Biochemist: The target is a hemerythrin family protein from Treponemataceae.

Target sequence: MENILTWKDELATGFADVDLQHKKLILIINDIHVAMNEPETTYATGMAKALKRLTEYTYYHFEEEEKFMKLHDYPEFEAHHLEHQSFIEQVGKQIKTLSKANSEDGFLFYRFLGSWLINHIAKSDQAWASFVSEKTLND

Starting binder: DEDEEDDEQIRSLLRFIVDILAFAARIIAENPGRHSRAIARWALALVPFLLRRIRRRLRRARRRRRQ

All structures and binding outcomes here are computed predictions, not measurements.

What does the first trial change?

Structural biologist: It puts phenylalanine in place of Leu46, which lies in the binder's second helix against the target's Leu51 and Ile95. The variant ranks far worse than the starting design, with no reliable placement on the target. The ring may be too bulky for that hydrophobic spot.

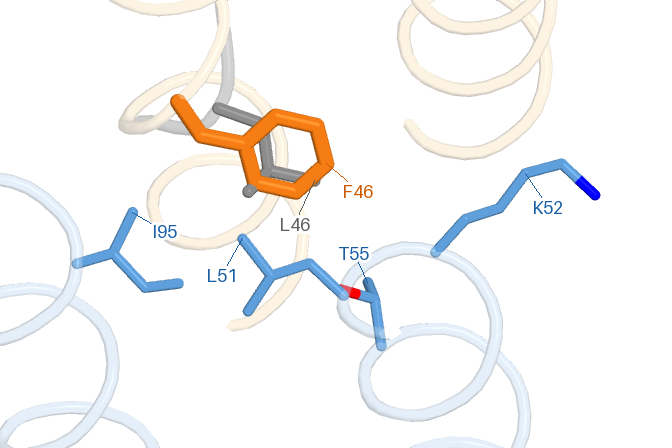
Phenylalanine in place of Leu46, with the old side chain gray, the new one orange, and target residues, including Leu51 and Ile95, blue. The close-ups each come from a single predicted structure, whose polar contacts are dashed; the text counts only contacts that most of the models share.

Biochemist: What about leucine in place of Ile27?

Structural biologist: Ile27, in the first helix, rests on the target's Tyr59. This ranks far worse too, and the binding mode becomes uncertain. The two residues are equal in size, so the position of the branch may matter, though the contacts don't show how.

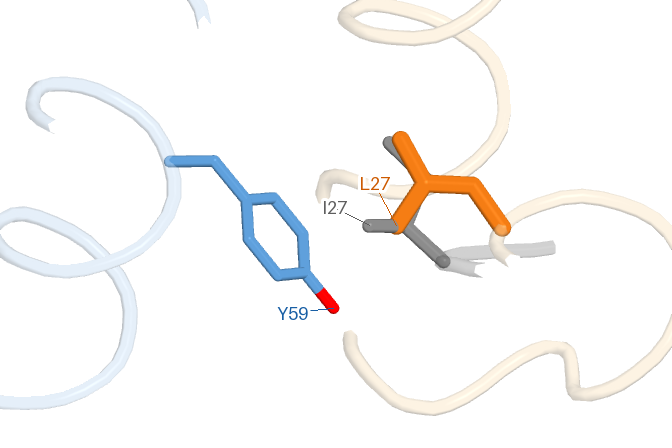
Leucine in place of Ile27, beside the target's Tyr59.

Biochemist: And glutamate in place of Ser36?

Structural biologist: That serine, early in the second helix, hydrogen-bonds to the target's Tyr59. Glutamate ranks far worse and yields no dependable complex. A longer, charged side chain probably cannot fit where the small hydroxyl does.

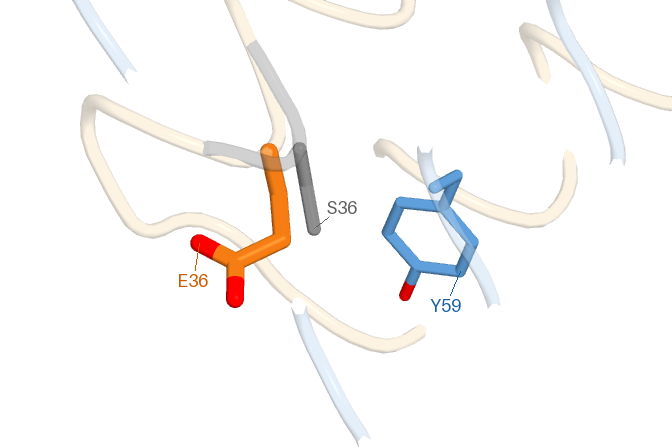
Glutamate in place of Ser36, beside the target's Tyr59.

Biochemist: How does leucine in place of Phe16 fare?

Structural biologist: Phe16 extends from the first helix across the target's Thr45, Ala48, Lys49 and Lys52. With leucine the design ranks far worse, and its position is unresolved. A flat ring likely covers the lysines' hydrocarbon stems in a way leucine cannot.

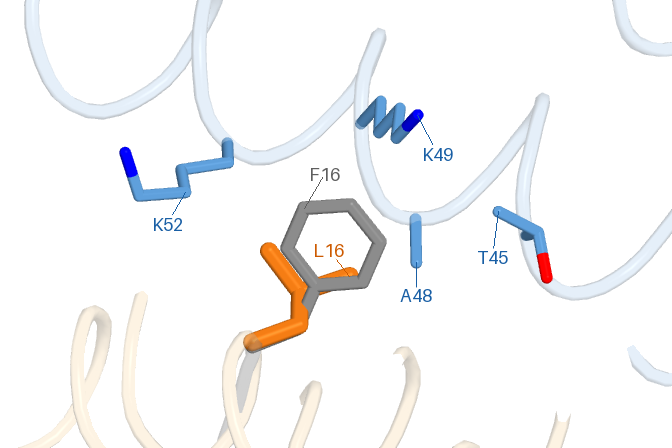
Leucine in place of Phe16, near the target's Thr45, Ala48, Lys49 and Lys52.

Biochemist: What happens with glutamate in place of Leu44?

Structural biologist: Leu44, in the second helix, has no lasting contact with the target. The edit ranks better, and this design becomes the incumbent, the best so far. Glu44 makes no lasting contact either. Elsewhere, the backbone of the binder's Arg34 gains a hydrogen bond to the target's Gln85, while the binder's Gln9 loses one to the target's Thr45. Those shifts don't explain the gain; perhaps a charge suits a position outside the interface on an arginine-rich helix.

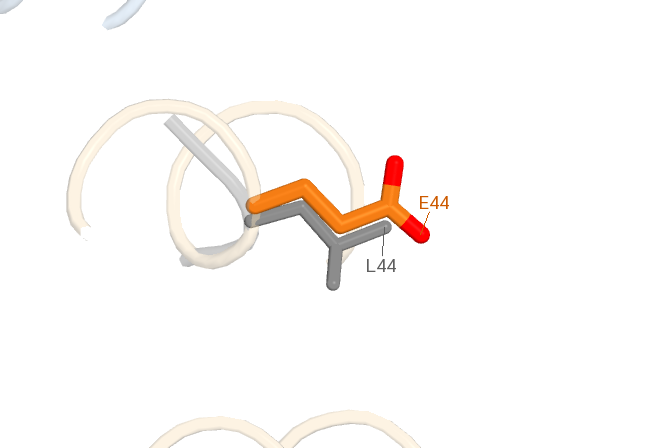
Glutamate in place of Leu44, with no target residue near enough to draw.

Biochemist: With Glu44 carried forward, what does leucine in place of Phe16 do?

Structural biologist: Here the ring touches the target's Ala48, Lys49 and Lys52. Against the incumbent, leucine ranks far worse. It reaches both lysines but not Ala48, and the binder's Leu13 loses the target's Ala44. Thinner coverage may loosen this part of the first helix.

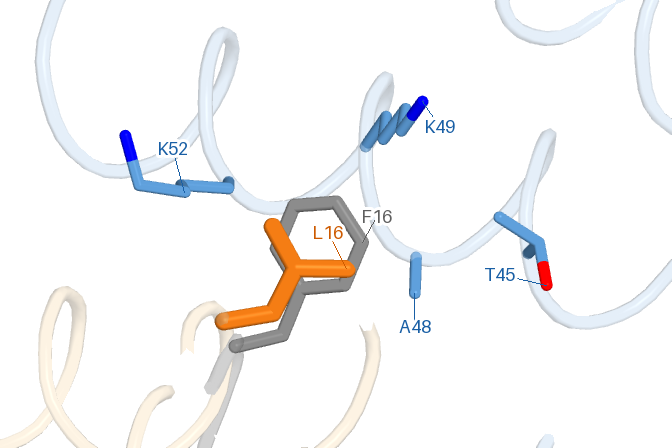
Leucine in place of Phe16, by the target's Ala48, Lys49 and Lys52.

Biochemist: And glutamine in place of Trp42?

Structural biologist: Trp42, in the second helix, nestles among the target's Leu54, Thr55, Thr58, Phe87, Ile88, Val91 and Ile95, and hydrogen-bonds to Thr55. The result ranks far worse, without a trustworthy arrangement of the two chains. Glutamine can donate a hydrogen bond, but presumably leaves this largely hydrophobic pocket underfilled.

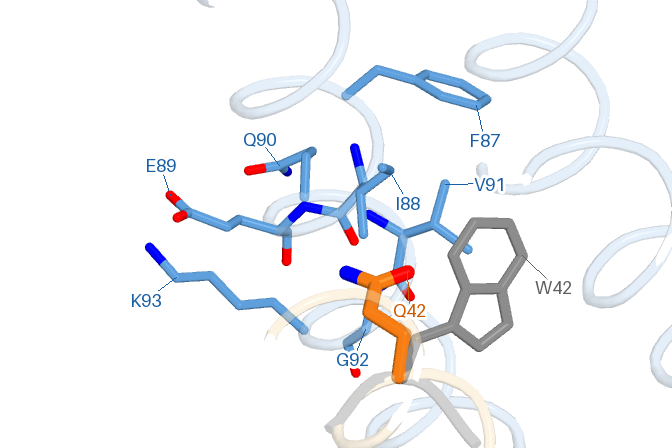
Glutamine in place of Trp42, overlaid on the earlier design's pose near the target's Phe87, Ile88 and Val91.

Biochemist: What comes of tyrosine in place of Phe23?

Structural biologist: Phe23, in the first helix, lies against the target's Thr55, Glu56 and Tyr59. Adding the hydroxyl makes the design rank far worse. Tyrosine keeps Thr55 and Glu56 but loses Tyr59, and the binder's Phe16 slips off the target's Lys52. The polar tip may force the ring out of position.

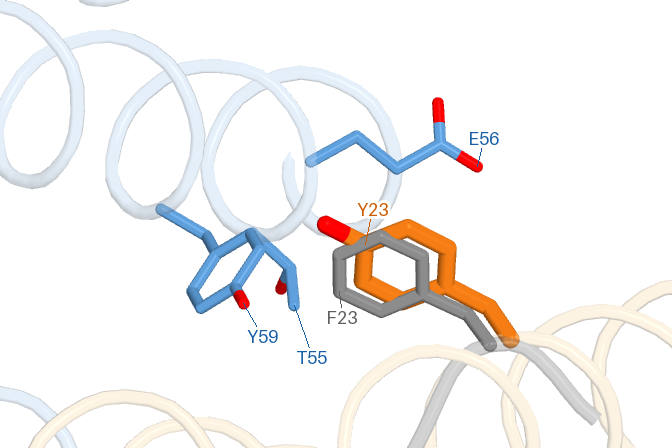
Tyrosine in place of Phe23, by the target's Thr55, Glu56 and Tyr59.

Biochemist: What about asparagine in place of Phe49?

Structural biologist: This second-helix ring contacts the target's Tyr43, Met47 and Leu98. Asparagine ranks far worse. It trades that packing for a hydrogen bond to Leu98's backbone, while the binder's Arg52 loses its own bond there. A polar contact seems a poor substitute for hydrophobic coverage.

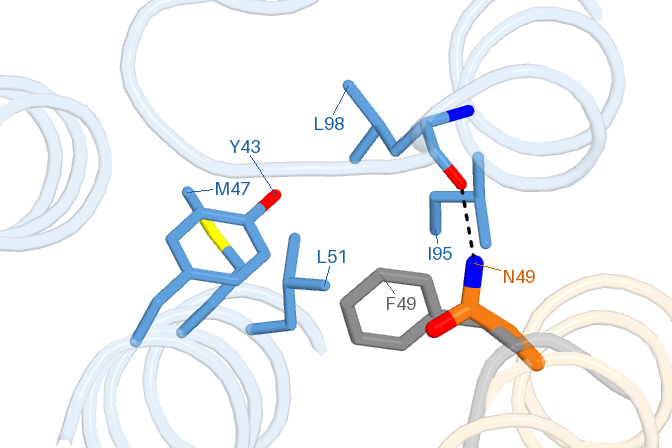
Asparagine in place of Phe49, near the target's Tyr43, Met47 and Leu98.

Biochemist: And lysine in place of Phe23?

Structural biologist: The ring being replaced touches the target's Thr55, Tyr59 and acidic Glu56. This variant ranks far worse, and no convincing docking emerges. Any attraction to Glu56 apparently cannot make up for the ring's fit.

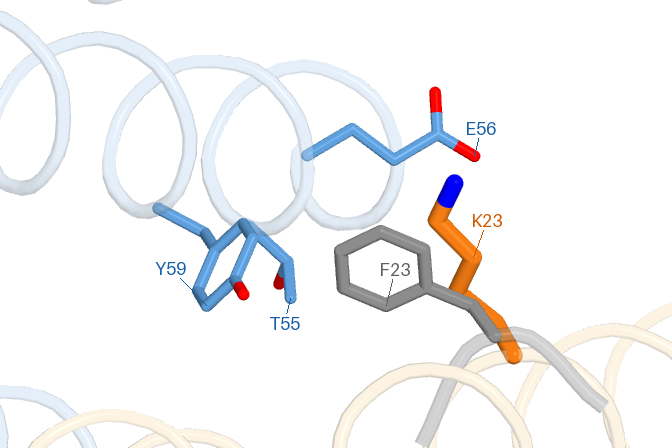
Lysine in place of Phe23, by the target's Thr55, Glu56 and Tyr59.

Biochemist: How does glycine in place of Ala38 turn out?

Structural biologist: Ala38, in the second helix, leans on the target's Ile88. Glycine ranks better, so the incumbent now carries Gly38 and Glu44. Gly38 only grazes Ile88, but the binder's Ile39 gains the target's Thr58, and the binder's Trp42 switches its hydrogen bond from the target's Thr55 to Ile88's backbone. The binder's Arg34 loses its links to the target's Glu78 and Gln85. Glycine usually destabilizes helices, but removing the methyl may let this one settle more snugly.

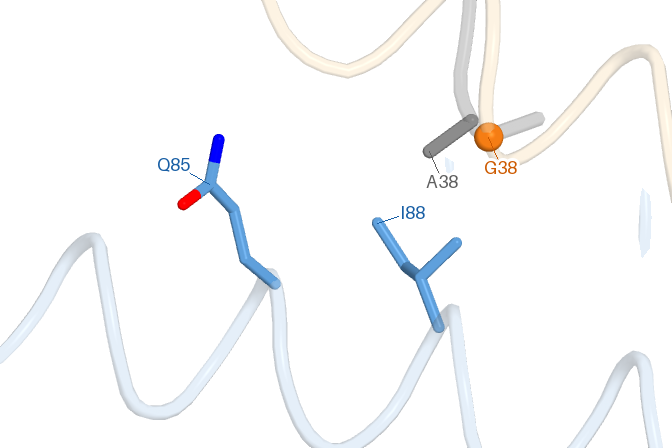
Glycine in place of Ala38, near the target's Gln85 and Ile88.

Biochemist: On that background, what does glutamine in place of Trp42 do?

Structural biologist: The tryptophan fills the same pocket, now bonded to the backbone of the target's Ile88. Once more glutamine ranks far worse, leaving the complex ill-defined. With either hydrogen-bond partner, the large ring system looks like an anchor.

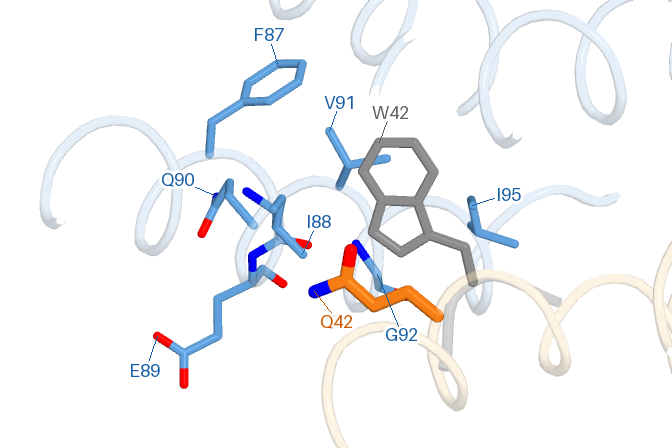
Glutamine in place of Trp42, overlaid on the earlier design's pose near the target's Ile88, Val91 and Ile95.

Biochemist: And leucine in place of Phe49?

Structural biologist: Phe49 still meets the target's Tyr43, Met47 and Leu98. The two designs rank about level, and the incumbent stays. Leucine keeps Leu98 and shifts toward the target's Ile95 and Ser99, while the binder's Leu46 loses Ile95. Taken with asparagine, this suggests the site needs hydrophobic bulk but not necessarily a ring.

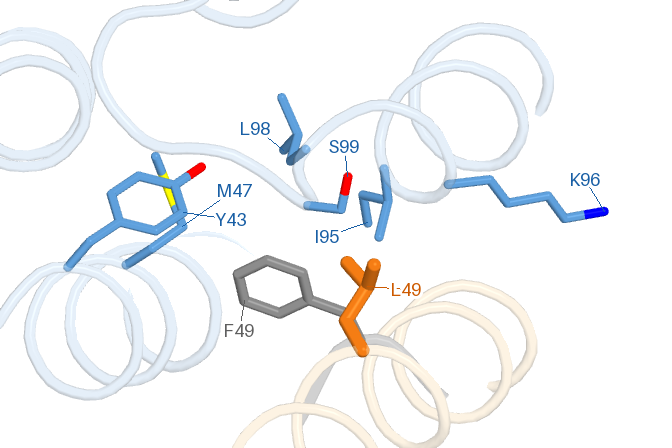
Leucine in place of Phe49, among the target's Tyr43, Met47, Ile95, Leu98 and Ser99.

Biochemist: What about leucine in place of Phe23?

Structural biologist: Phe23 still spans the target's Thr55, Glu56 and Tyr59. Here leucine ranks far worse. Like tyrosine, it holds Thr55 and Glu56 but misses Tyr59. Hydrophobicity alone seems insufficient; the site appears to favor phenylalanine's particular shape.

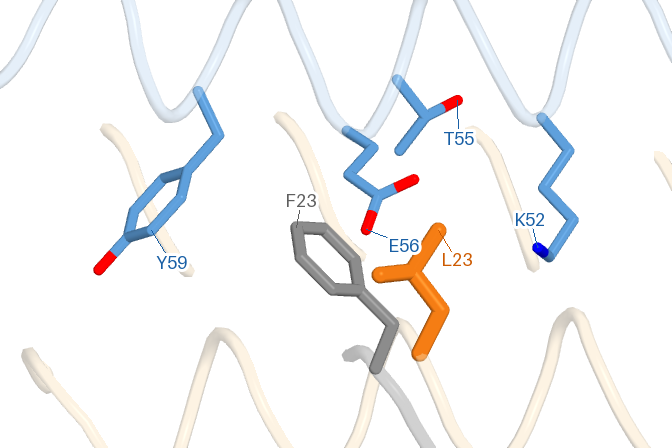
Leucine in place of Phe23, by the target's Thr55, Glu56 and Tyr59.

Biochemist: What follows from glutamate in place of His35?

Structural biologist: His35, at the start of the second helix, hydrogen-bonds to the target's Glu66 and touches its His81, His84, Gln85 and Ile88. The design ranks far worse. The binder adopts a different pose, with Glu35 just brushing the target around Glu40 to Thr45. Repulsion from Glu66 and loss of the ring's packing could both contribute.

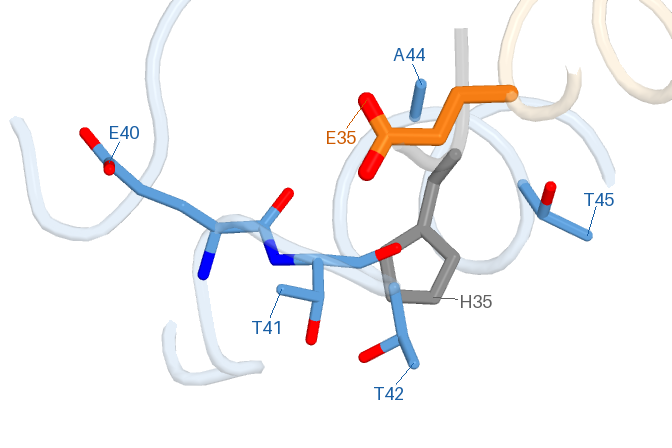
Glutamate in place of His35, with the old binder overlaid on the variant's pose near the target's Glu40, Thr41 and Thr45.

Biochemist: And glutamine in place of Leu46?

Structural biologist: Leu46 sits against the target's Leu51 and Ile95. Glutamine ranks far worse, with no credible bound position. An amide likely suits these nonpolar neighbors poorly, and given the phenylalanine result, both size and hydrophobicity seem to count.

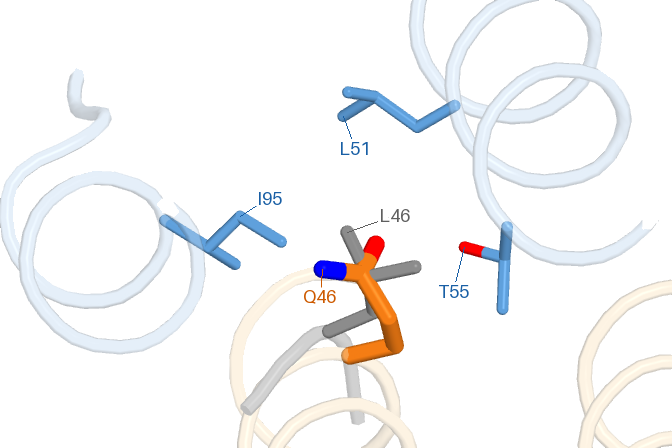
Glutamine in place of Leu46, overlaid on the earlier design's pose near the target's Leu51 and Ile95.

Biochemist: How does methionine in place of Phe16 do?

Structural biologist: The ring covers the target's Ala48, Lys49 and Lys52. Methionine ranks far worse than the incumbent and retains only Lys49. A flexible chain probably lacks the breadth to span the patch.

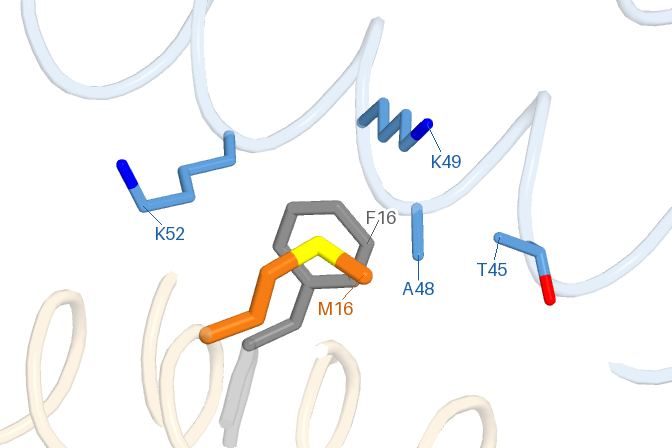
Methionine in place of Phe16, by the target's Ala48, Lys49 and Lys52.

Biochemist: And glutamine in place of Phe16?

Structural biologist: This edit replaces the same contacts with the target's Ala48, Lys49 and Lys52. It ranks far worse, and the binder's placement is uncertain. As with leucine and methionine, the missing flat, nonpolar face is the likely cause.

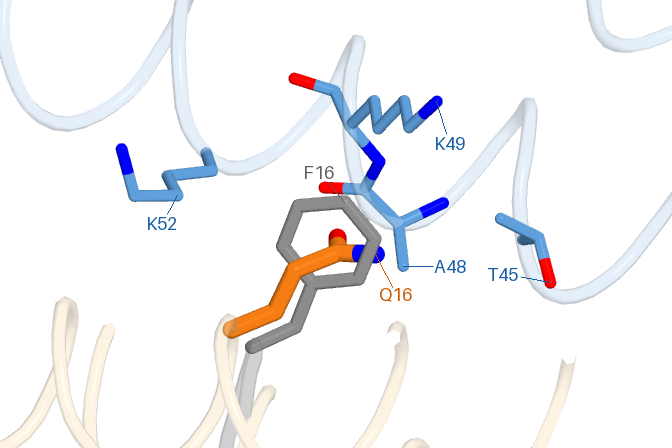
Glutamine in place of Phe16, by the target's Ala48, Lys49 and Lys52.

Biochemist: Which design is best overall?

Structural biologist: The incumbent with Gly38 and Glu44. It ranks far better than the start, and its interface is confidently predicted.

Final binder: DEDEEDDEQIRSLLRFIVDILAFAARIIAENPGRHSRGIARWAEALVPFLLRRIRRRLRRARRRRRQ

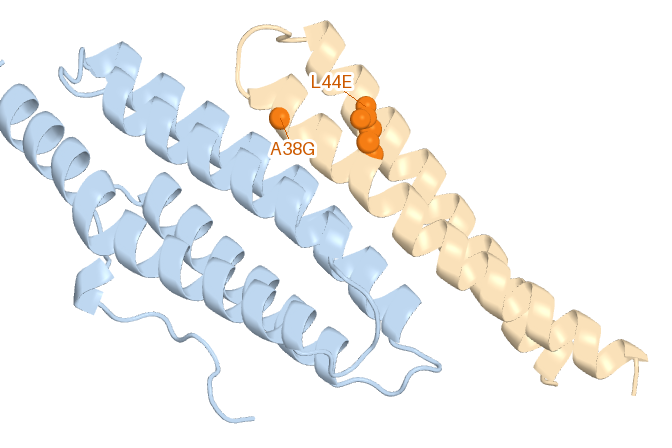
The whole final complex, with the target pale blue, the binder pale orange and the changed residues as orange spheres.

Biochemist: So what does this target want from a binder?

Structural biologist: The predictions favor a closely fitted, largely hydrophobic face. On the binder's first helix, that means phenylalanine at 16 over the target's Ala48, Lys49 and Lys52, with phenylalanine at 23 and isoleucine at 27 against the target's Tyr59. On the second, they favor tryptophan at 42 in the pocket around the target's Phe87, Ile88 and Val91, leucine at 46 against the target's Leu51 and Ile95, and phenylalanine or leucine at 49 by the target's Leu98.

They also favor histidine at 35 by the target's Glu66, serine at 36, glycine at 38 and glutamate at 44, outside the interface. They disfavor glutamate at 35 or 36, polar replacements for the hydrophobic anchors, and even conservative swaps at 16, 23, 27 and 46.